The target was a clostridial homolog of stage 0 sporulation protein A, and the binder was a nanobody.

Target sequence: MERCKVMVVDDQLWVRTMLLEALSSSGYLTFGVSNGKDALKMVHQEKPDIALIDMTIPGIDGFTLLAHLKKEKPDVAAIFMSGSSDMEYIDRARREGASGFLVKPFDMEELKSVLEELSTTLDLASRGEDRWEKDSGMGPMIS

Starting nanobody: QVQLQESGGGLVQAGGSLRLSCAASGNIPSIAAIGWYRQAPGKEREFVAAIIWDGRTVYADSVKGRFTISRDNAKNTVYLQMNSLKPEDTAVYYCASFSHRYWGQGTQVTVSS

The two are predicted to dock like this:
Amino acid sequence: MERCKVMVVDDQLWVRTMLLEALSSSGYLTFGVSNGKDALKMVHQEKPDIALIDMTIPGIDGFTLLAHLKKEKPDVAAIFMSGSSDMEYIDRARREGASGFLVKPFDMEELKSVLEELSTTLDLASRGEDRWEKDSGMGPMIS
Amino acid sequence: QVQLQESGGGLVQAGGSLRLSCAASGNIPSIAAIGWYRQAPGKEREFVAAIIWDGRTVYADSVKGRFTISRDNAKNTVYLQMNSLKPEDTAVYYCASFSHRYWGQGTQVTVSS
């Protein structure tokens, strides 16, 4: 079974490097780009399942970037990273087709949770409903 | 922190319908997918349906065509419309984030013949 592929779009080298290392150690196939032009080139070449997008990258806003990425791979799942906690901005992200949203600052547990939710759900959806029952043994955590 | 609260369970005759609700509060954007799970007495919990933040849905084969999951974003609420209910659907139904980080307390659904 092929590992989930995550593209990281962030112009800050140290952030991009840290994210790539953390995601790789968690079992994802990962690569990074620093700008929108390279993101579009790489989504075509690599067909990532998930794009983790910093909303503050220079040269293109994240909503415009997502629209372009989806023209190339319509089922790509985008997670936006933003310093804004404005609910209207977050609601716009949902209306524009984002699959998740992380408000900075976030810790690694929050990132892992969002990614696990997306990667697992997307894997089940792409394999078709006829394979769903293999995962029936998952138990809830009761708190 | 996110809290999930189920409601809408009850007693219904076979062939009937119920709508379950899962109200979410707290940091909702950190939840990329919410699912429904169920557990019958003496059985293991099983997946029922899930909805992604972007609107995509997934169903267990045993409920396809009978159950519909949906979301009302203004109310931060996920619904499970359950039609054509069978005695085999009797269980405690839980909503949960799909990573299982957050769970509700459960709502009982009982389908009599």

The site spanned a target helix carrying S113, E117, T121 and L124, the neighboring loop and strand around S99 and F101, and a second helix bearing I90 and R94. Numbering is sequential along each chain and follows no antibody scheme. All structures and outcomes here were computed predictions, and none was measured in an experiment.

In the starting model, the nanobody's three binding loops, CDR1, CDR2 and CDR3, all touched the target, as did parts of its framework. Each variant was made from the best design so far, the incumbent, and compared with it.

## Variant 1: A32S+A33Y

The CDR1 pair A32S+A33Y was predicted to weaken binding and was dropped. Both alanines had hydrogen bonded to target E117 through their backbones, and A33 also packed against it. Such bonds need the loop to lie close, which larger side chains may have prevented. The variant could not be placed reliably on the target, and neither mutation could be blamed alone.

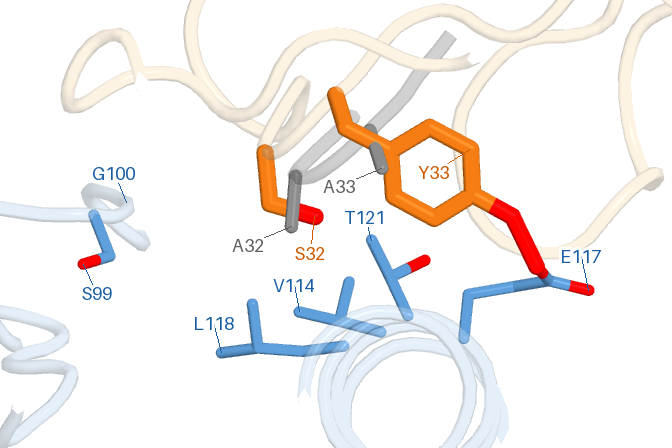
A32S+A33Y, with old side chains in gray, new ones in orange, and target residues including E117, L118 and T121 in blue. The close-ups each come from a single predicted structure, whose polar contacts are dashed; the description keeps to bonds found in a majority of the models.

## Variant 2: P29I

With P29I in CDR1, the nanobody was predicted to bind worse, so the starting design stayed. The proline had rested against target I90. Isoleucine is also nonpolar but lacks the ring that restrains the backbone, so the loop may have loosened, though there was no trustworthy structure to confirm this.

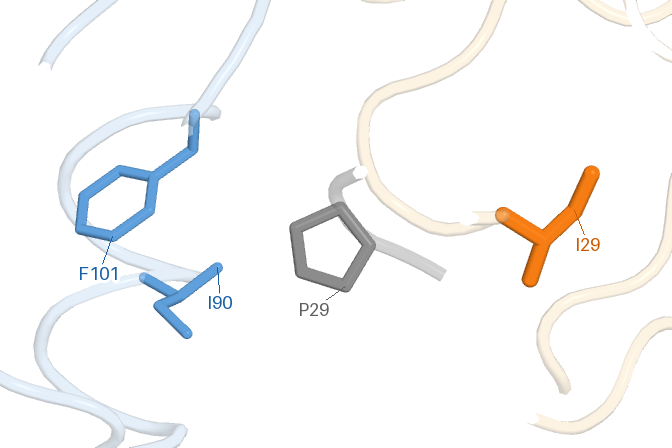
P29I overlaid on the incumbent's pose, beside target I90 and F101.

## Variant 3: R56Q

R56Q in CDR2 lowered predicted binding and was not kept. The arginine had donated a hydrogen bond to the backbone of target D75. Glutamine can donate one too, but it is shorter and neutral, and perhaps could not reach. Its own contacts remained uncertain.

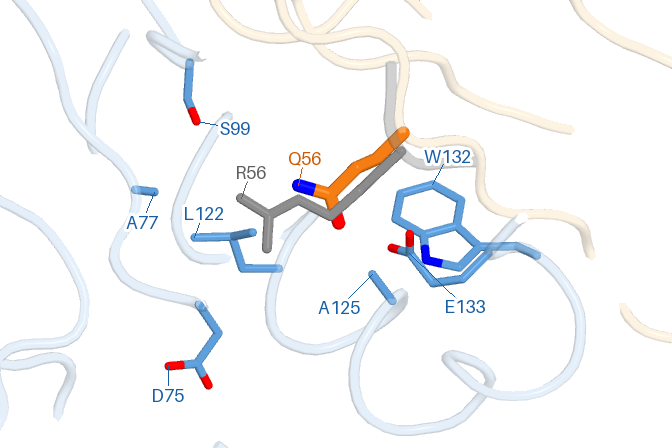
R56Q with target residues including D75, A77 and L122.

## Variant 4: D54Q

The CDR2 mutation D54Q was also predicted to bind worse than the incumbent. Aspartate had both packed against target S99 and hydrogen bonded to it. A short carboxylate suits a nearby serine, and the longer glutamine may have overshot that position, but no dependable pose emerged.

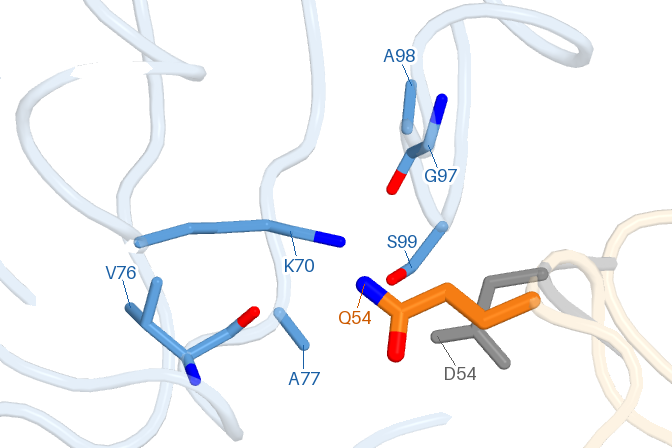
D54Q overlaid on the incumbent's pose, near target K70, A98 and S99.

## Variant 5: R56Y+S99T

Combining R56Y in CDR2 with S99T in CDR3 was predicted to weaken binding, and both were discarded. Binder R56 had bonded to the backbone of target D75, while binder S99 had hydrogen bonded to target S113 and lain against target E117. A rigid ring and an added methyl group could each have disturbed a polar contact. Their effects could not be separated, and the new arrangement was unresolved.

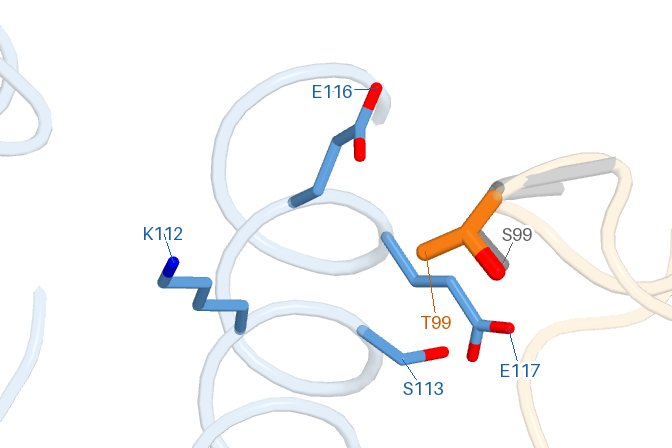
The binder's S99T overlaid on the incumbent's pose, near target S113, E116 and E117.

## Variant 6: A32K

A32K lost to the incumbent in predicted binding. A lysine near target E117 might seem to offer a salt bridge, but the existing hydrogen bond came from the binder's backbone. The long side chain probably lacked room so close to the target, although the modelled complex was too uncertain to show it.

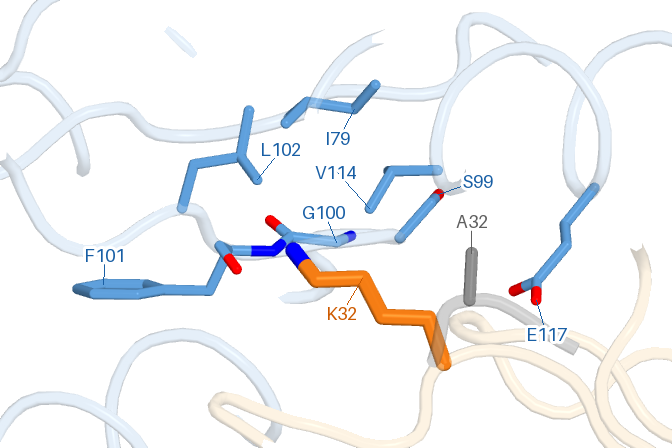
A32K overlaid on the incumbent's pose, among target G100, L102, V114 and E117.

## Variant 7: R101E

Reversing a CDR3 charge with R101E was predicted to weaken binding, and the mutation was set aside. The arginine had only grazed target E109, E110 and S113. The glutamate could not be located with confidence, but repulsion from those two acidic residues was a plausible cause.

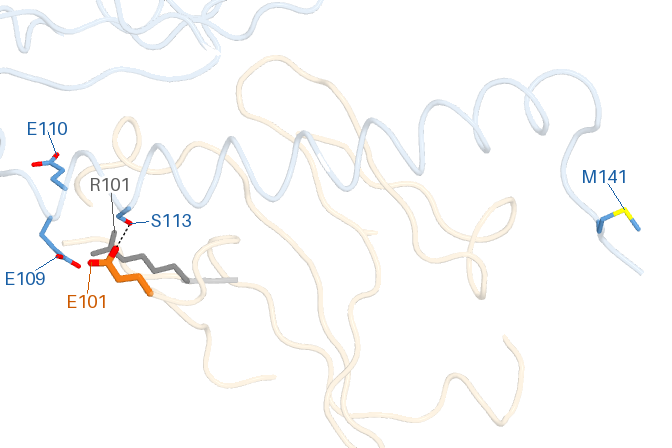
R101E with target E109, E110 and S113.

## Variant 8: V58W

The variant carrying V58W in CDR2 was predicted to bind worse and was rejected. Valine had sat against L124 and A125 on the target helix, a close meeting of nonpolar groups. Tryptophan may have been too bulky for that space, and it yielded no reliable binding geometry.

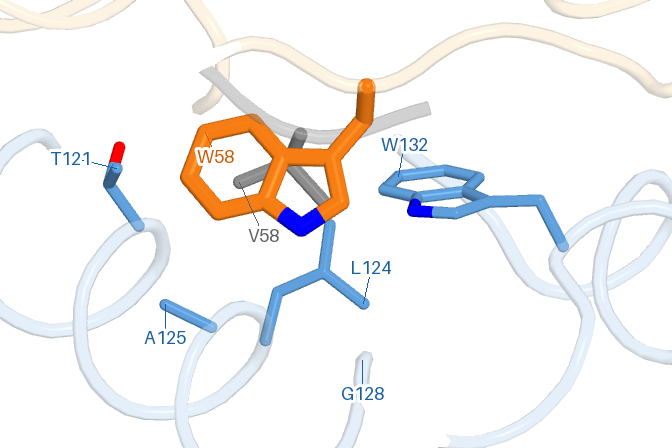
V58W with target T121, L124 and A125.

## Variant 9: S30R+I52F

Predicted binding fell with S30R+I52F, leaving the incumbent unchanged. Binder S30 in CDR1 had only brushed target F101, E110, V114 and E117, whereas I52 in CDR2 had packed against target L118, T121 and L122. Either larger side chain could have crowded the interface, and without a credible pose the cause stayed open.

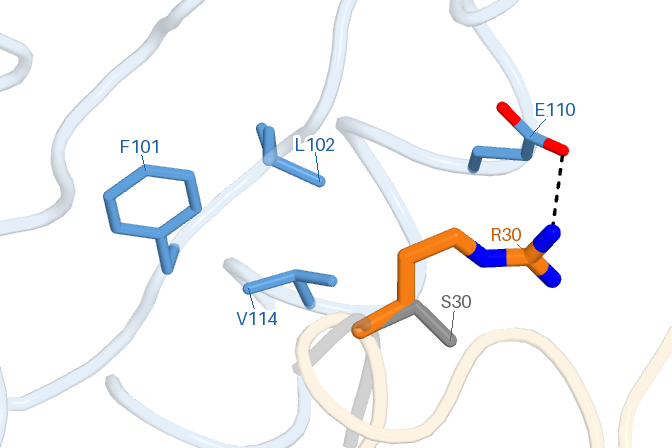
S30R with target F101, L102, E110 and V114.

## Variant 10: P29I+R101N

P29I+R101N was predicted to strengthen binding and became the incumbent. Where proline had touched only target I90, isoleucine reached target I90, F101 and V103, covering more of a hydrophobic patch. Binder N101 made no steady contact, giving up the arginine's glancing approach to target E109, E110 and S113.

The extra packing could not be the whole explanation, because P29I alone had been unfavorable. Adding R101N reversed that result, for reasons the contacts did not reveal. Since R101N was never tried alone, it remained unknown whether it needed the isoleucine.

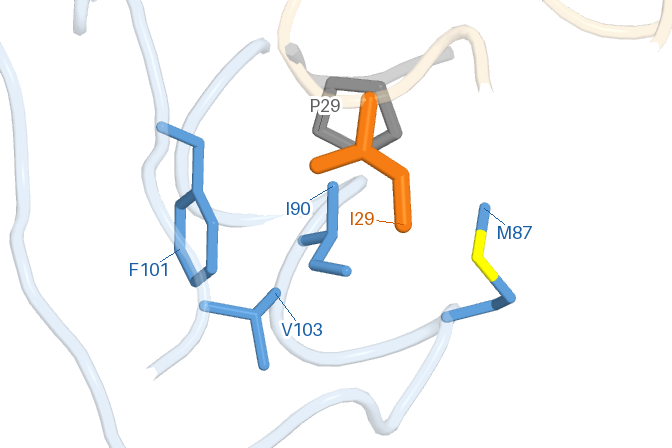
P29I with target M87, I90, F101 and V103.

## Variant 11: F98M

F98M in CDR3 was predicted to strengthen binding greatly, and it joined P29I+R101N in the incumbent. The phenylalanine, which originally lay against target E117, T120 and L124, had been touching target M138 instead in variant 10. Methionine packed against target E117, and the pose shifted.

Binder S99 gained packing against target S113, while binder I29 lost target V103 and binder S97 lost a hydrogen bond to target E117. The slender, flexible methionine may have let CDR3 settle against the helix better than a rigid ring had.

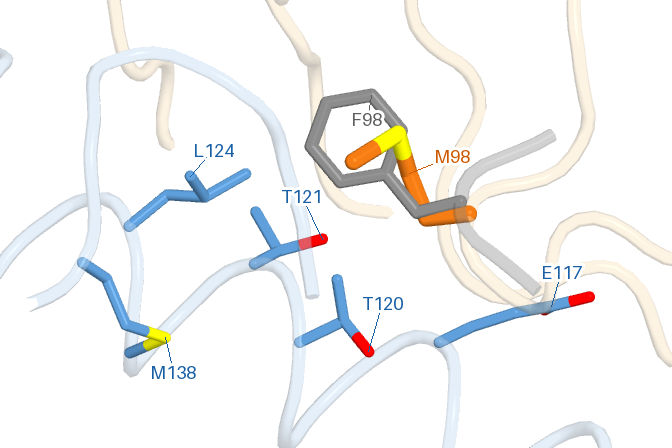
F98M with target E117, T120, L124 and M138.

## Variant 12: W53F+R56D

The CDR2 pair W53F+R56D was predicted to bind far worse than the new incumbent. Binder W53 had nestled among target I90, A93, R94 and the stretch from A98 to F101, a space phenylalanine would fill less fully. Aspartate could not donate the arginine's hydrogen bond to the backbone of target D75, and might have been repelled by that residue's charge. Either could have mattered, as no convincing complex was obtained.

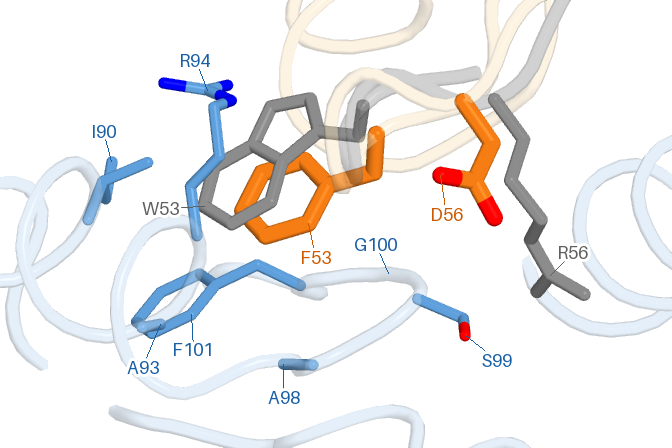
W53F+R56D with target residues including I90, R94 and F101.

## Variant 13: A33N+W53E

A large loss of predicted binding followed A33N+W53E, and neither mutation was retained. Glutamate replaced the broad ring between target I90, R94 and F101 with a small charged group that is costly to bury. Asparagine added bulk where binder A33 had packed against and hydrogen bonded to target E117. The pose was undetermined, as was each mutation's share of the loss.

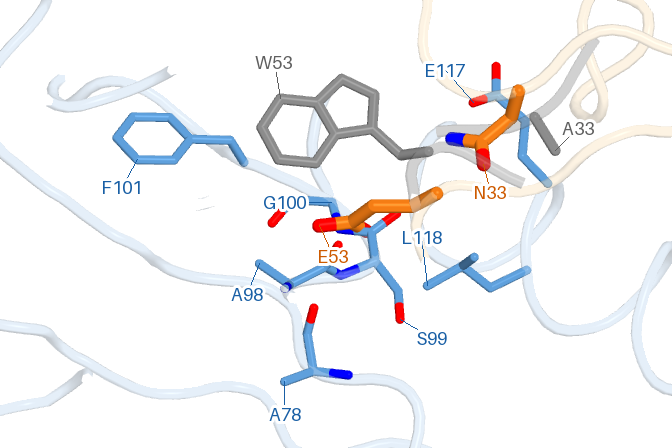
A33N+W53E overlaid on the incumbent's pose, near target A98, F101 and E117.

## Variant 14: S97T

S97T in CDR3 was predicted to weaken binding sharply, so serine stayed. Serine had scarcely touched target E117, whereas threonine packed against it and the nanobody shifted. Binder A32 gained packing with target S99, binder A33 with target T121, and binder W53 bonded to the backbone of target D75.

However, A32 and A33 both lost their backbone hydrogen bonds to target E117, and A32 left target L118. Those paired bonds were probably worth more than the contacts gained, since a partly buried carboxylate needs hydrogen bond donors.

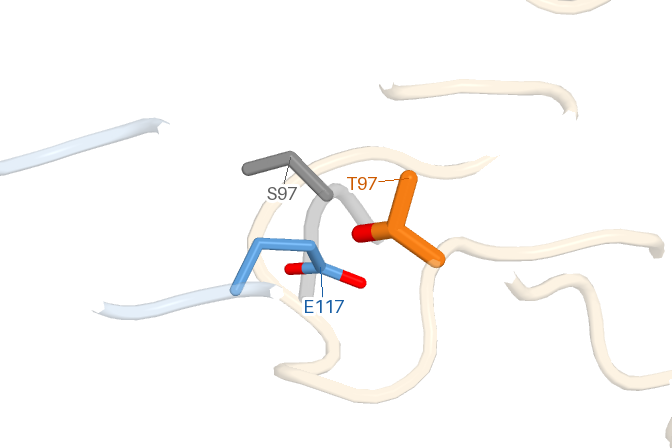
S97T beside target E117.

## Variant 15: Y59H

Y59H in CDR2 left predicted binding essentially unchanged, and the incumbent was retained. Neither tyrosine nor histidine made a lasting contact with the target, consistent with a position that contributed little to the interface.

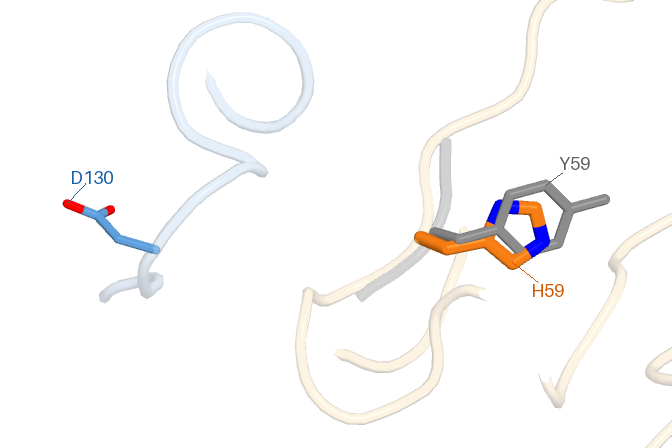
Y59H with target D130.

## Variant 16: S99Y

With S99Y in CDR3, the nanobody was predicted to bind much worse, and the mutation was dropped. The serine had packed against target S113 and E117 and hydrogen bonded to E117. Tyrosine lay across target E116, E117 and T120 and bonded to T120 instead.

In the shifted pose, binder A33 gained target T121, binder I52 gained target L122, and binder S97 bonded to target E117. Meanwhile, binder A32, I52 and M98 lost their packing with target L118, S99 and E117, respectively. The large ring seemed to win its contacts at the expense of the overall fit.

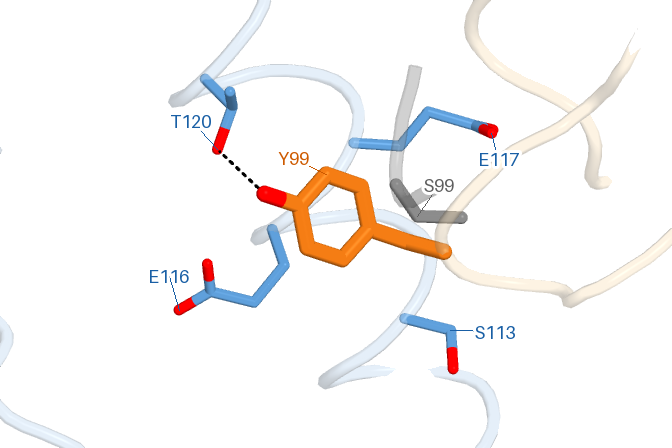
The binder's S99Y with target S113, E116, E117 and T120.

## Variant 17: I52V

I52V was predicted to weaken binding substantially and was not carried forward. Isoleucine had spanned target S99, L118 and T121, but valine, one carbon smaller, reached only T121. The pose moved, with binder W53 losing target A93 and binder S99 gaining target E116. The missing carbon probably left a gap between the target's loop and helix.

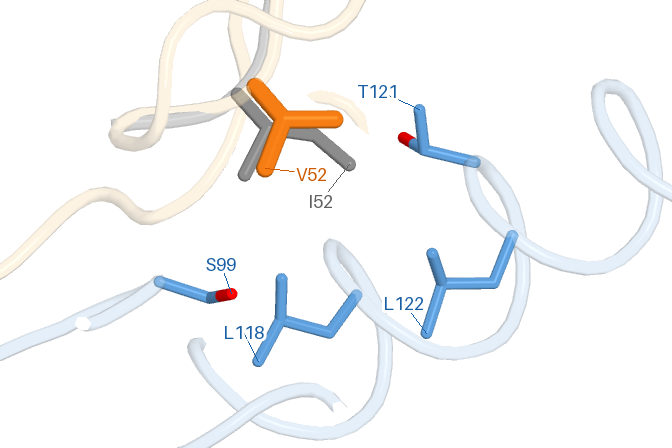
I52V with target S99, L118, T121 and L122.

## Variant 18: I29W+D54M

I29W+D54M was predicted to bind far worse, and the incumbent stood. Binder I29 had fitted against target I90 and F101, where tryptophan may have been too large. Methionine removed the carboxylate at binder position 54, which had hydrogen bonded to target S99. The variant had no well-defined placement, and the two effects could not be told apart.

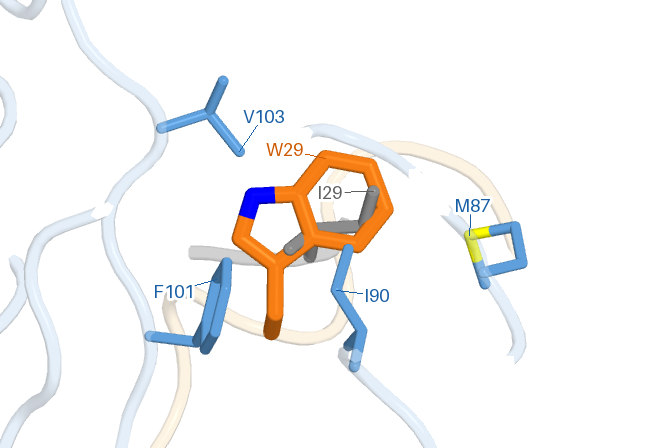
I29W with target M87, I90, F101 and V103.

## The final design and what the target favored

The best design was variant 11, carrying P29I+F98M+R101N, and it was predicted to bind far better than the start.

Final nanobody: QVQLQESGGGLVQAGGSLRLSCAASGNIISIAAIGWYRQAPGKEREFVAAIIWDGRTVYADSVKGRFTISRDNAKNTVYLQMNSLKPEDTAVYYCASMSHNYWGQGTQVTVSS

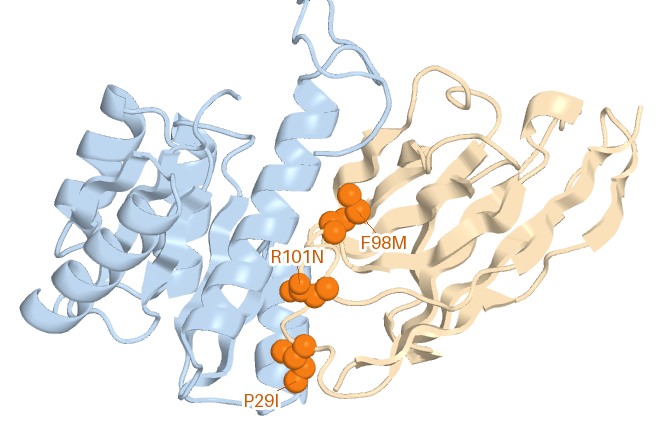
The final complex, with the target in pale blue, the binder in pale orange, and side chains that differ from the start as orange spheres.

The predictions favored a binder fitted closely around target E117. That meant small alanines at binder positions 32 and 33 offering backbone hydrogen bonds, serines at 97 and 99, and a flexible methionine at 98, the clearest single gain.

The favored nonpolar contacts came from binder W53 between target I90, R94 and F101, binder I52 against target L118 and T121, and a compact binder V58 against target L124 and A125. Binder I29 was favored only alongside the neutral N101, which hydrogen bonded to target S113 in the final model. Binder D54 and R56 supplied hydrogen bonds to target S99 and the D75 backbone, and glutamine was a poorer choice at either.

The predictions argued against added bulk at binder positions 32, 58, 97 and 99, a shorter side chain at 52, and a negative charge at 101. Changes at 33 and 53 also looked unfavorable, though they were tried only in pairs. Above all, new contacts were not favored when they cost the existing hydrogen bonds to target E117.